# Side-chain edits in a minibinder against a Pontibacter protein

The target is a putative membrane protein from Pontibacter.

Target sequence: MKRAKDLRWRLLLLFVPLAFLAACDDDDDDDIDLPRLTAQEFVQRAAASDMFEIQTGNMALQKSTMQEVRDFAQEIVTDHTASSQELMTLAQQKNLQVPTTLPQDKQAIVSRLDGKTGVPFDKDFADVQEEAHEDAVELYEQAVEDLDDAELRAFAQKTLPALRMHLDHARELDDMTDAL

Starting binder sequence: MYSEKFKELFEKLKHILTVTIKDLLEQLEESNGDEQRSGYVIFQIIINSLAAESAILRMIGELKK

Predicted starting complex, target first:
């Protein structure tokens, strides 16, 4: 029999007749969808992502002597600066709040990168960028599916090709820096 | 003689600092403590400050060529 996701516990031996635990009437699985992404959540996360990418891109321009890292940094600074300006126009028109600081998890990554130089910096930067762009692609794909606001959906749809290209470049960069 | 890329980056930096950020600071003063309106302006100041830093870092890179 196929097992549900909410599940079961093999290391616990209970002498209670577990067959009678089916008295719970909610074993449909899960149809528990993740909550739909809201416009406010999208704007908050997308704006924080743009701040993070521009800030870490500037760190790479300051710290790295590897041309491939520097070229990638220029690309993401340029593109995320432009997308943040478009996003801000929409957020203001729609009266949606924007962050003025990075979330703590992003600030921790910035601090970690700042403590590194040379090849250790280049390796960690590439890994950070791959993960960040995987997360950004997922966020923007979810926005295209979930958002009720047509203009924010269109912004997400228009931005996705660039984010996917950044992810491909980040994966290539991670492969190069792994070989160092 | 500065390179052509250096001159382009300098004009970008000058515009950010003397036009864009100046206008945003005036908007911040005009927001008169409105938290949401100030938030939009502060975000734009952050982004444009980071863009100015990028231009400076790239200008330094041009000098080392």
């Amino acid at each position: 029999m196929k097992r549900a996701k909410d599940l079961r516990w093999r290391l616990l031996l209970l002498f209670v007749p577990l067959a009678f635990l089916a008295a719970c009437d909610d074993d449909d699985d899960d149809d528990i969808d993740l909550p739909r992404l809201t416009a406010q959540e999208f704007v908050q996360r997308a704006a924080a992502s743009d701040m993070f990418e521009i800030q870490t891109g500037n760190m790479a321009l300051q710290k790295s002597t590897m041309q491939e890292v520097r070229d990638f940094a220029q690309e993401i600074v340029t593109d995320h600066t432009a997308s943040s300006q478009e996003l801000m126009t929409l957020a203001q028109q729609k009266n949606l709040q924007v962050p003025t600081t990075l979330p703590q998890d992003k600030q921790a990554i910035v601090s970690r990168l700042d403590g590194k130089t040379g090849v250790p910096f280049d390796k960690d930067f590439a890994d950070v960028q791959e993960e960040a762009h995987e997360d950004a692609v997922e966020l923007y794909e979810q926005a295209v599916e979930d958002l009720d606001d047509a203009e924010l959906r269109a912004f997400a749809q228009k931005t996705l090709p660039a984010l996917r290209m950044h992810l491909d470049h980040a994966r290539e960069l991670d492969d190069m820096t792994d070989a160092l | 003689m500065y390179s052509e890329k250096f001159k382009e980056l300098f004009e970008k930096l000058k515009h950010i600092l003397t036009v864009t950020i100046k206008d945003l600071l005036e908007q911040l003063e005009e927001s008169n403590g409105d938290e949401q309106r100030s938030g939009y302006v502060i975000f734009q100041i952050i982004i444009n400050s980071l863009a100015a830093e990028s231009a400076i870092l790239r200008m330094i890179g041009e000098l080392k060529k």

Every structure and every verdict on binding here comes from computation, not from experiment.

Round 1. The binder's serine 54, on its second helix, is changed to threonine, and the predicted effect is negative. Serine only grazes the target's Asn58, Leu61 and Val77, whereas threonine hydrogen bonds to Asn58 and rests against Val77. These closer contacts do not explain the loss. Serine stays.

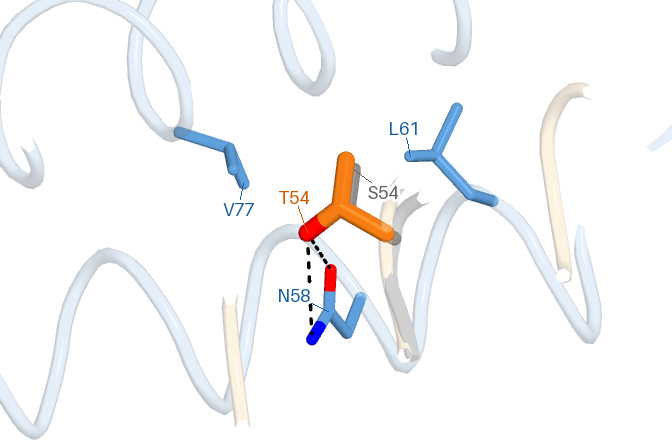
Serine 54 to threonine, with the old side chain in gray, the new one in orange, and the target's Asn58, Leu61 and Val77 in blue. These views use one predicted model apiece and draw its polar contacts as dashes; the description keeps to bonds found in a majority of the models.

Round 2. Changing glycine 39 to leucine, earlier on the same helix, leaves the binder behind in the prediction. Glycine lies at the fringe of the target's Val98 and Thr100. Leucine settles against Thr100, but the binder's Ile42 and Ile46 lose that residue, and its Phe43 loses the target's Ser84. The added bulk may displace useful neighbours, and glycine is kept.

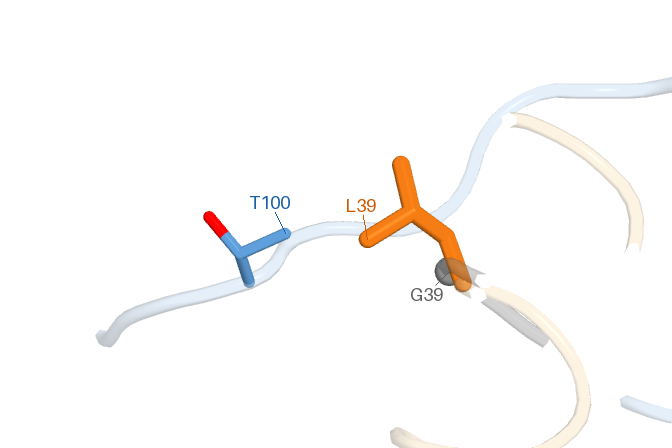
Glycine 39 to leucine, beside the target's Thr100.

Round 3. The edit of leucine 57 to alanine, late in the binder's second helix, is far inferior by the score. Leucine covers the target's Asn58, Leu61 and Gln62, while the alanine variant cannot be placed reliably on the target. A methyl group is probably too small for this patch.

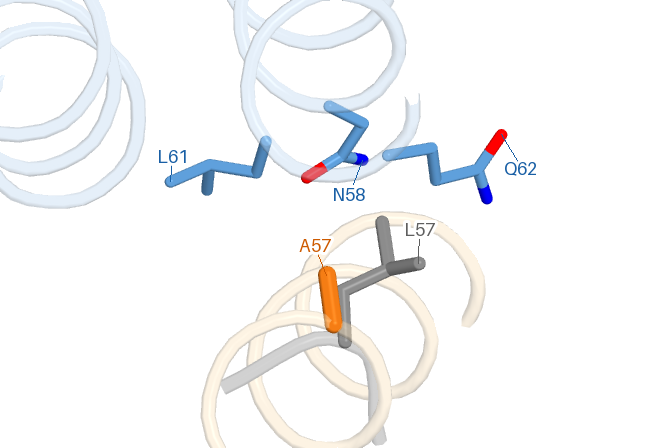
Leucine 57 to alanine, with the target's Asn58, Leu61 and Gln62.

Round 4. Again from the starting binder, leucine 57 goes to tyrosine, and the predicted effect is about neutral. The ring keeps leucine's contacts with the target's Asn58, Leu61 and Gln62, although the binder's Glu53 loses its hydrogen bond to Asn58. The site seems to accept a larger group without rewarding it, so leucine remains.

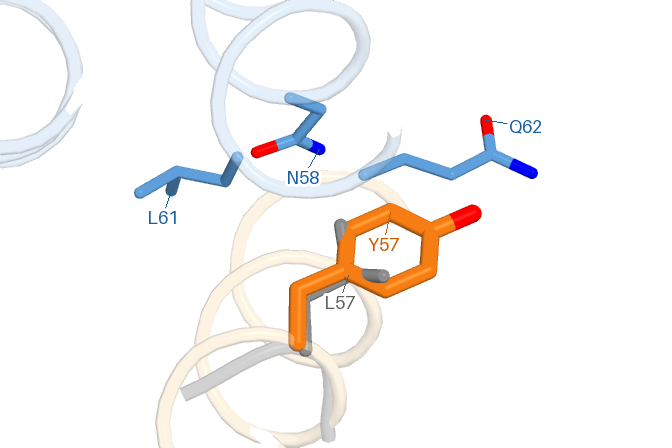
Leucine 57 to tyrosine, against the target's Asn58, Leu61 and Gln62.

Round 5. With phenylalanine 43 changed to tyrosine, the binder comes out ahead in the prediction. Either ring reaches from the second helix to sit among the target's Ala47, Met51, Ser84 and Met88. Tyrosine adds a hydrogen bond to the backbone of Ala47, and the binder's Ile46 gains contact with Met51. The likely benefit is a hydroxyl that finds a partner while the ring keeps its nonpolar contacts. This becomes the best design so far.

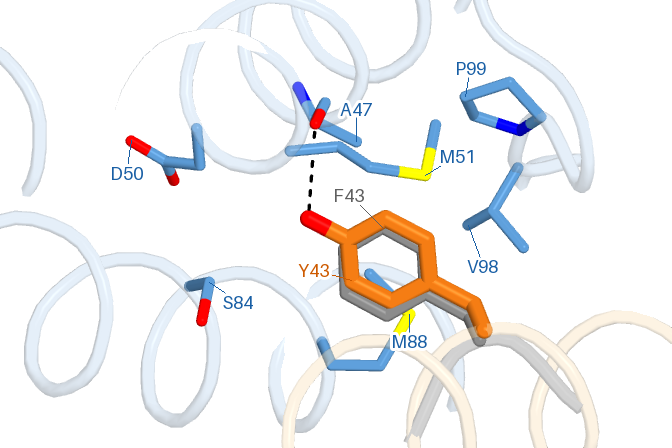
Phenylalanine 43 to tyrosine, among target residues including Ala47, Met51, Ser84 and Met88.

Round 6. Leucine 50 to phenylalanine, midway along the binder's second helix, has a strongly negative predicted effect. Both side chains lie against the target's Ile54 and Gln55, and the backbone here keeps its hydrogen bond to the target's Asn58. Contacts are even gained elsewhere, so the pattern does not account for the drop. A rigid ring may simply fit less well than leucine, which is retained.

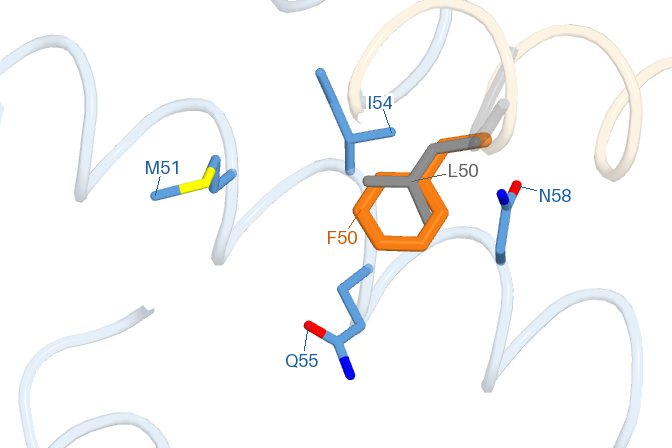
Leucine 50 to phenylalanine, with the target's Met51, Ile54, Gln55 and Asn58.

Round 7. Changing the same leucine 50 to arginine puts the variant far behind in the prediction. Where leucine meets the target's Ile54 and Gln55, arginine yields no trustworthy bound arrangement to inspect. One plausible cost is bringing a charged group, which prefers water, against the nonpolar Ile54.

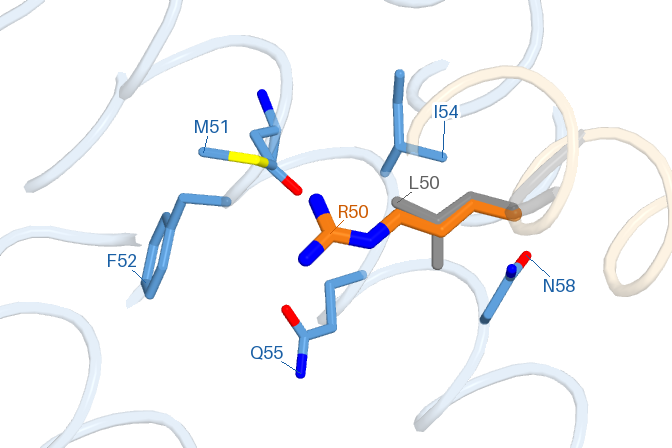
Leucine 50 to arginine, laid onto the earlier design's pose near the target's Met51, Ile54, Gln55 and Asn58.

Round 8. The binder's arginine 58, late in the second helix, is changed to lysine and is roughly level by the score. Arginine leans on the target's Gln74, and lysine reaches Leu61 as well. The binder's Tyr43 also picks up the target's Val98. Exchanging one positive side chain for another thus adds contacts without a clear advantage, and the edit is not kept.

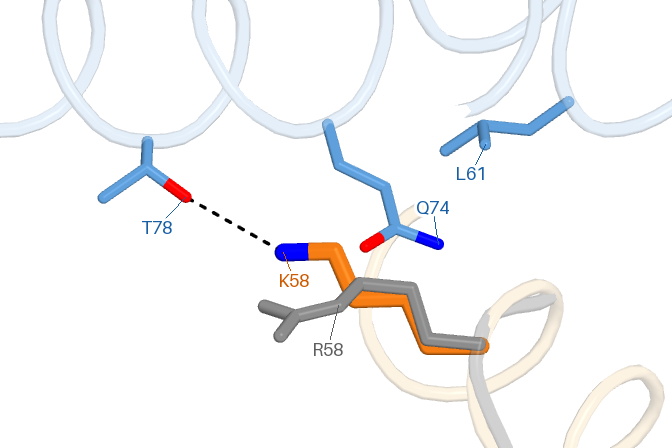
Arginine 58 to lysine, near the target's Leu61, Gln74 and Thr78.

Round 9. For arginine 58 to methionine, the predicted effect is positive. Methionine keeps the contact with the target's Gln74 and adds Leu61. Elsewhere, the binder's Tyr43 reaches the target's Val98, and the binder's Ser54 hydrogen bonds to the target's Asn58. Lysine makes the same packing contacts without benefit, so the gain may come from placing an uncharged chain beside Leu61, from the serine's hydrogen bond, or from both. Met58 joins Tyr43 in the best design so far.

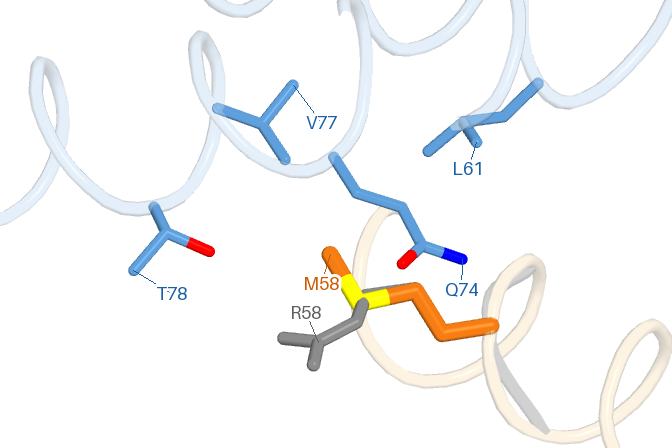
Arginine 58 to methionine, with the old binder laid onto the new pose by the target's Leu61, Gln74, Val77 and Thr78.

Round 10. Glutamate 35 to proline and leucine 50 to aspartate are made together, and the result is far inferior by the score. Binder position 35 has no lasting target contact in either form. Aspartate keeps the target's Ile54 and the backbone hydrogen bond to Asn58 but loses Gln55, while the binder's Ile46 parts from the target's Met51 and Thr100. A short, charged side chain on a nonpolar patch is the likelier cause, though this round alone cannot separate the edits. Both are dropped.

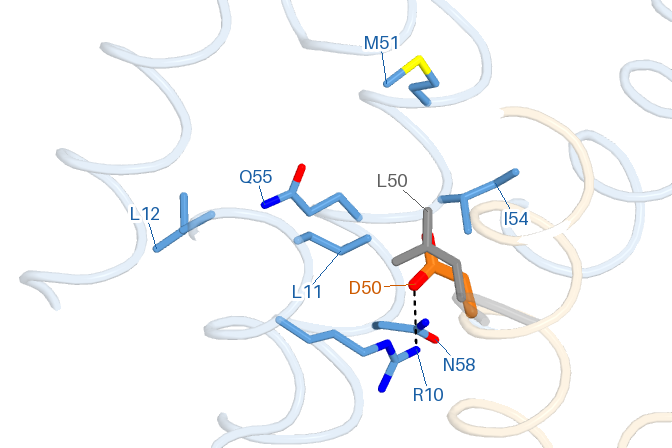
Leucine 50 to aspartate, with target residues including Met51, Ile54, Gln55 and Asn58.

Round 11. Leucine 57 to alanine, now in the binder carrying Tyr43 and Met58, comes out behind in the prediction. Alanine still touches the target's Leu61, and its backbone hydrogen bonds to the target's Arg70, but the packing against Asn58 and Gln62 is gone. The penalty is milder than in round 3, yet it again suggests that this site needs a sizeable side chain.

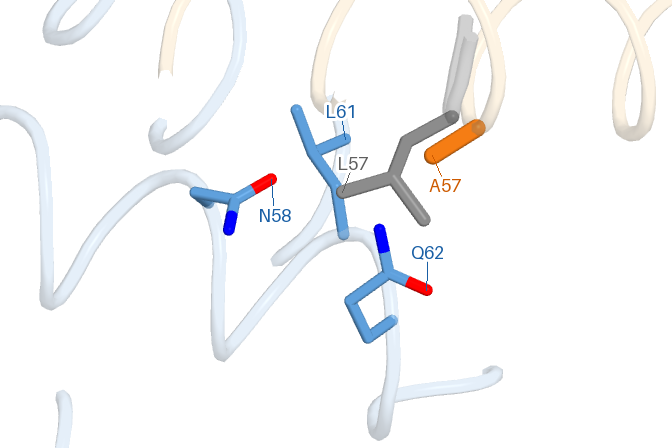
Leucine 57 to alanine, facing the target's Asn58, Leu61 and Gln62.

Round 12. Pairing glutamine 44 to phenylalanine with leucine 57 to isoleucine has a strongly negative predicted effect. Phenylalanine keeps glutamine's contact with the target's Met88 and adds Gln85, and isoleucine meets the same target residues as leucine. The contacts leave the result unexplained. Isoleucine branches closer to the backbone and may suit the helix less well, but neither edit is tested alone, and neither is kept.

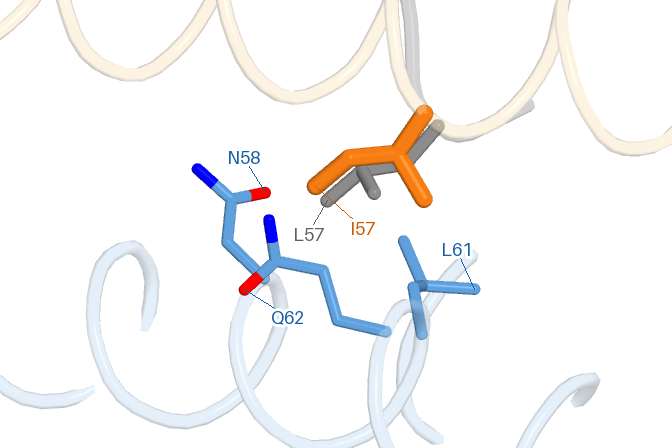
Leucine 57 to isoleucine, with the target's Asn58, Leu61 and Gln62.

Round 13. Alanine 51 to asparagine and serine 54 to asparagine, a helical turn apart, give a binder that is inferior by the score. Alanine scarcely reaches the target's Thr81, whereas its replacement hydrogen bonds to Thr81 and Asn58. At binder position 54, asparagine keeps the bond to Asn58 and adds one to the target's Gln62, but gives up Val77. Packing against the target's Ser84, Met88 and Val98 also thins. The new hydrogen bonds may not repay that loss and the cost of stripping water from the amides.

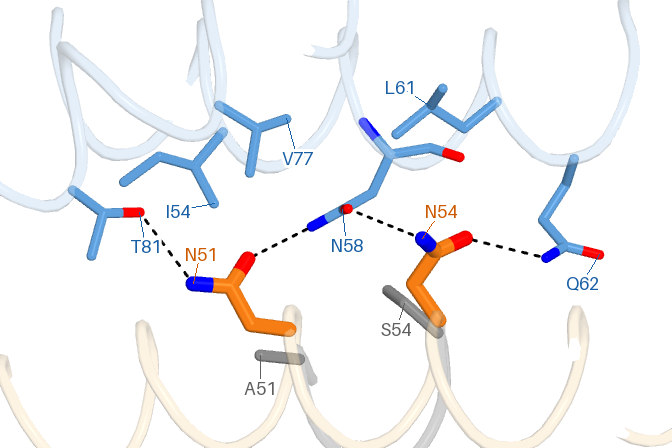
Alanine 51 and serine 54 to asparagine, with the old binder laid onto the new pose near the target's Asn58, Gln62, Val77 and Thr81.

Round 14. Glutamate 35 to proline, made alone in the best design so far, comes out about even in the prediction. Neither residue steadily engages the target from this spot early in the second helix, where proline is generally easier to accommodate than in the middle. This points to the aspartate as the main liability in round 10. Glutamate stays.

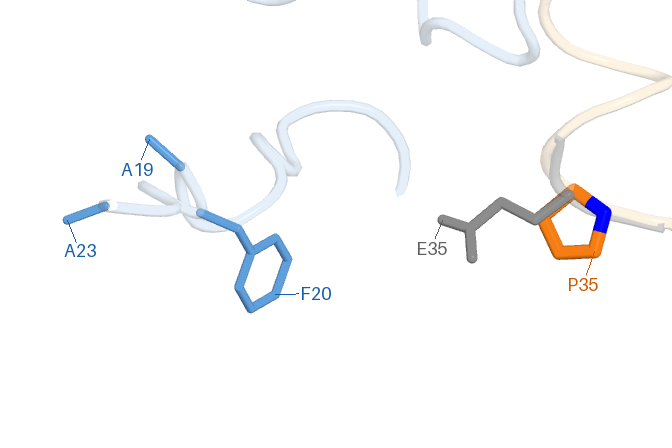
Glutamate 35 to proline, with the target's Ala19, Phe20 and Ala23.

Round 15. Glycine 39 to tyrosine, together with isoleucine 47 to tyrosine, falls far behind in the prediction. Beforehand, glycine just skirts the target's Val98 and Thr100, and isoleucine nestles among its Met51, Ile54 and Ser84. Afterwards, no dependable complex is modelled. Either large ring could crowd the helix away from the target, but their effects cannot be separated.

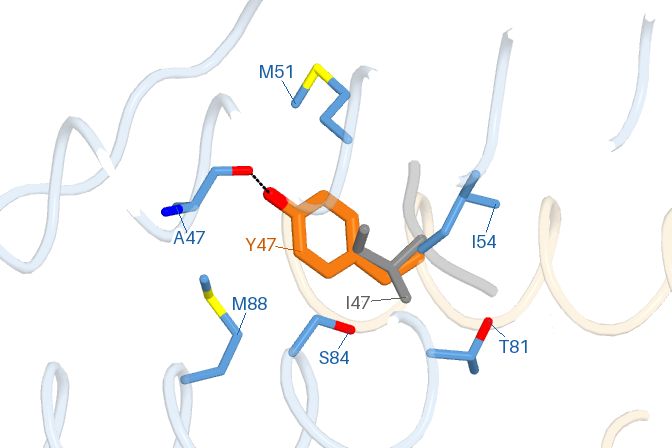
Isoleucine 47 to tyrosine, with target residues including Met51, Ile54 and Ser84.

Round 16. When the binder's glutamine 36, early in the second helix, is changed to phenylalanine, the predicted effect is about neutral. A hydrogen bond to the backbone of the target's Asn95 gives way to packing along the loop at Asn95, Leu96 and Gln97. The exchange appears to be an even one, and it is not carried forward.

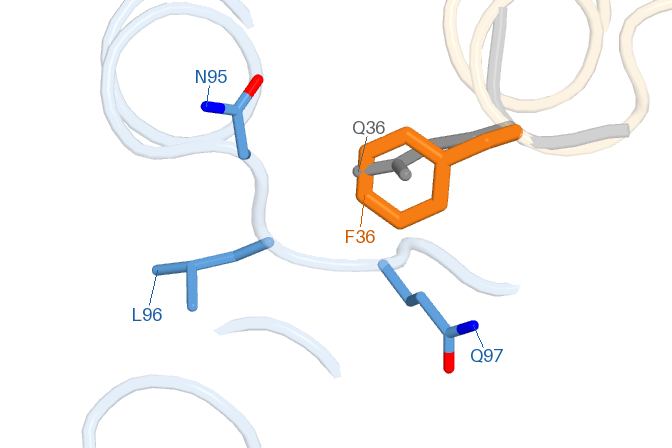
Glutamine 36 to phenylalanine, along the target's Asn95, Leu96 and Gln97.

Round 17. Glutamine 36 to threonine and tyrosine 40 to glutamine together make the binder far superior by the score. Threonine trades the hydrogen bond to the target's Asn95 backbone for packing against Asn95 and Gln97. The new Gln40 keeps tyrosine's hydrogen bonds to the target backbone at Ala91 and Leu96 and its contacts with Gln92 and Val98, while shedding the packing against Met88, Ala91 and Leu96. The binder's Arg37 now meets Gln92 as well. Smaller side chains may let the helix sit more comfortably against the loop, though the credit belongs to the pair. Both edits are kept.

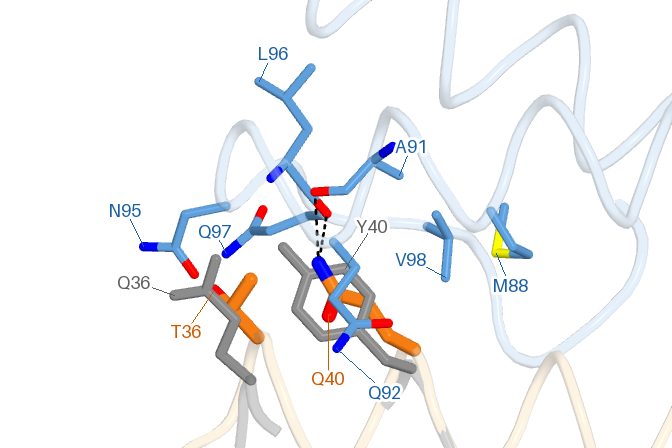
Glutamine 36 to threonine and tyrosine 40 to glutamine, with target residues including Ala91, Gln92, Asn95, Leu96, Gln97 and Val98.

The best design overall carries Thr36, Gln40, Tyr43 and Met58. It comes out far ahead of the start in the prediction, with a confidently modelled interface.

Final binder sequence: MYSEKFKELFEKLKHILTVTIKDLLEQLEESNGDETRSGQVIYQIIINSLAAESAILMMIGELKK

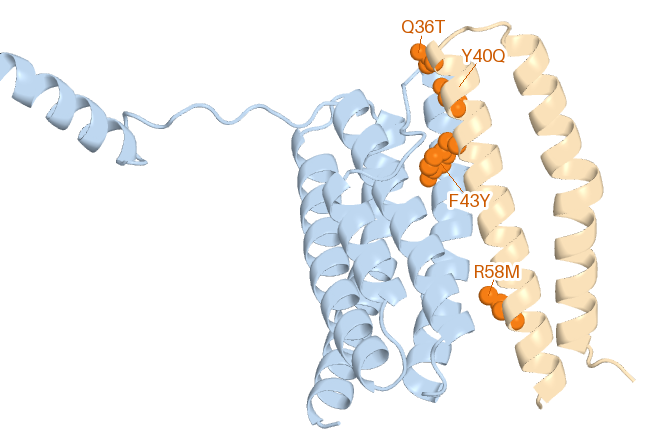
The final complex, with the target in pale blue, the binder in pale orange, and side chains that differ from the start as orange spheres.

Against this target, the predictions favor a binding helix with a largely nonpolar face. The binder's Ile46, Ile47 and Leu50 cover the patch around the target's Met51 and Ile54, and tyrosine at binder position 43 combines ring packing with a hydrogen bond to the target backbone. Near the target's Leu61, they favor a substantial side chain such as leucine at binder position 57, and methionine over a positive residue at 58. Polar groups suit particular sites: the binder's Glu53 and Ser54 at the target's Asn58, and the binder's Thr36 and Gln40, as a pair, where the target's helix runs into its loop.

In the binder, the predictions disfavor a charge or an aromatic ring at position 50, alanine at 57, bulk at 39 and threonine at 54. The paired asparagines at 51 and 54, the paired tyrosines at 39 and 47, and Phe44 with Ile57 also fare poorly. Extra contacts alone are no assurance of stronger predicted binding.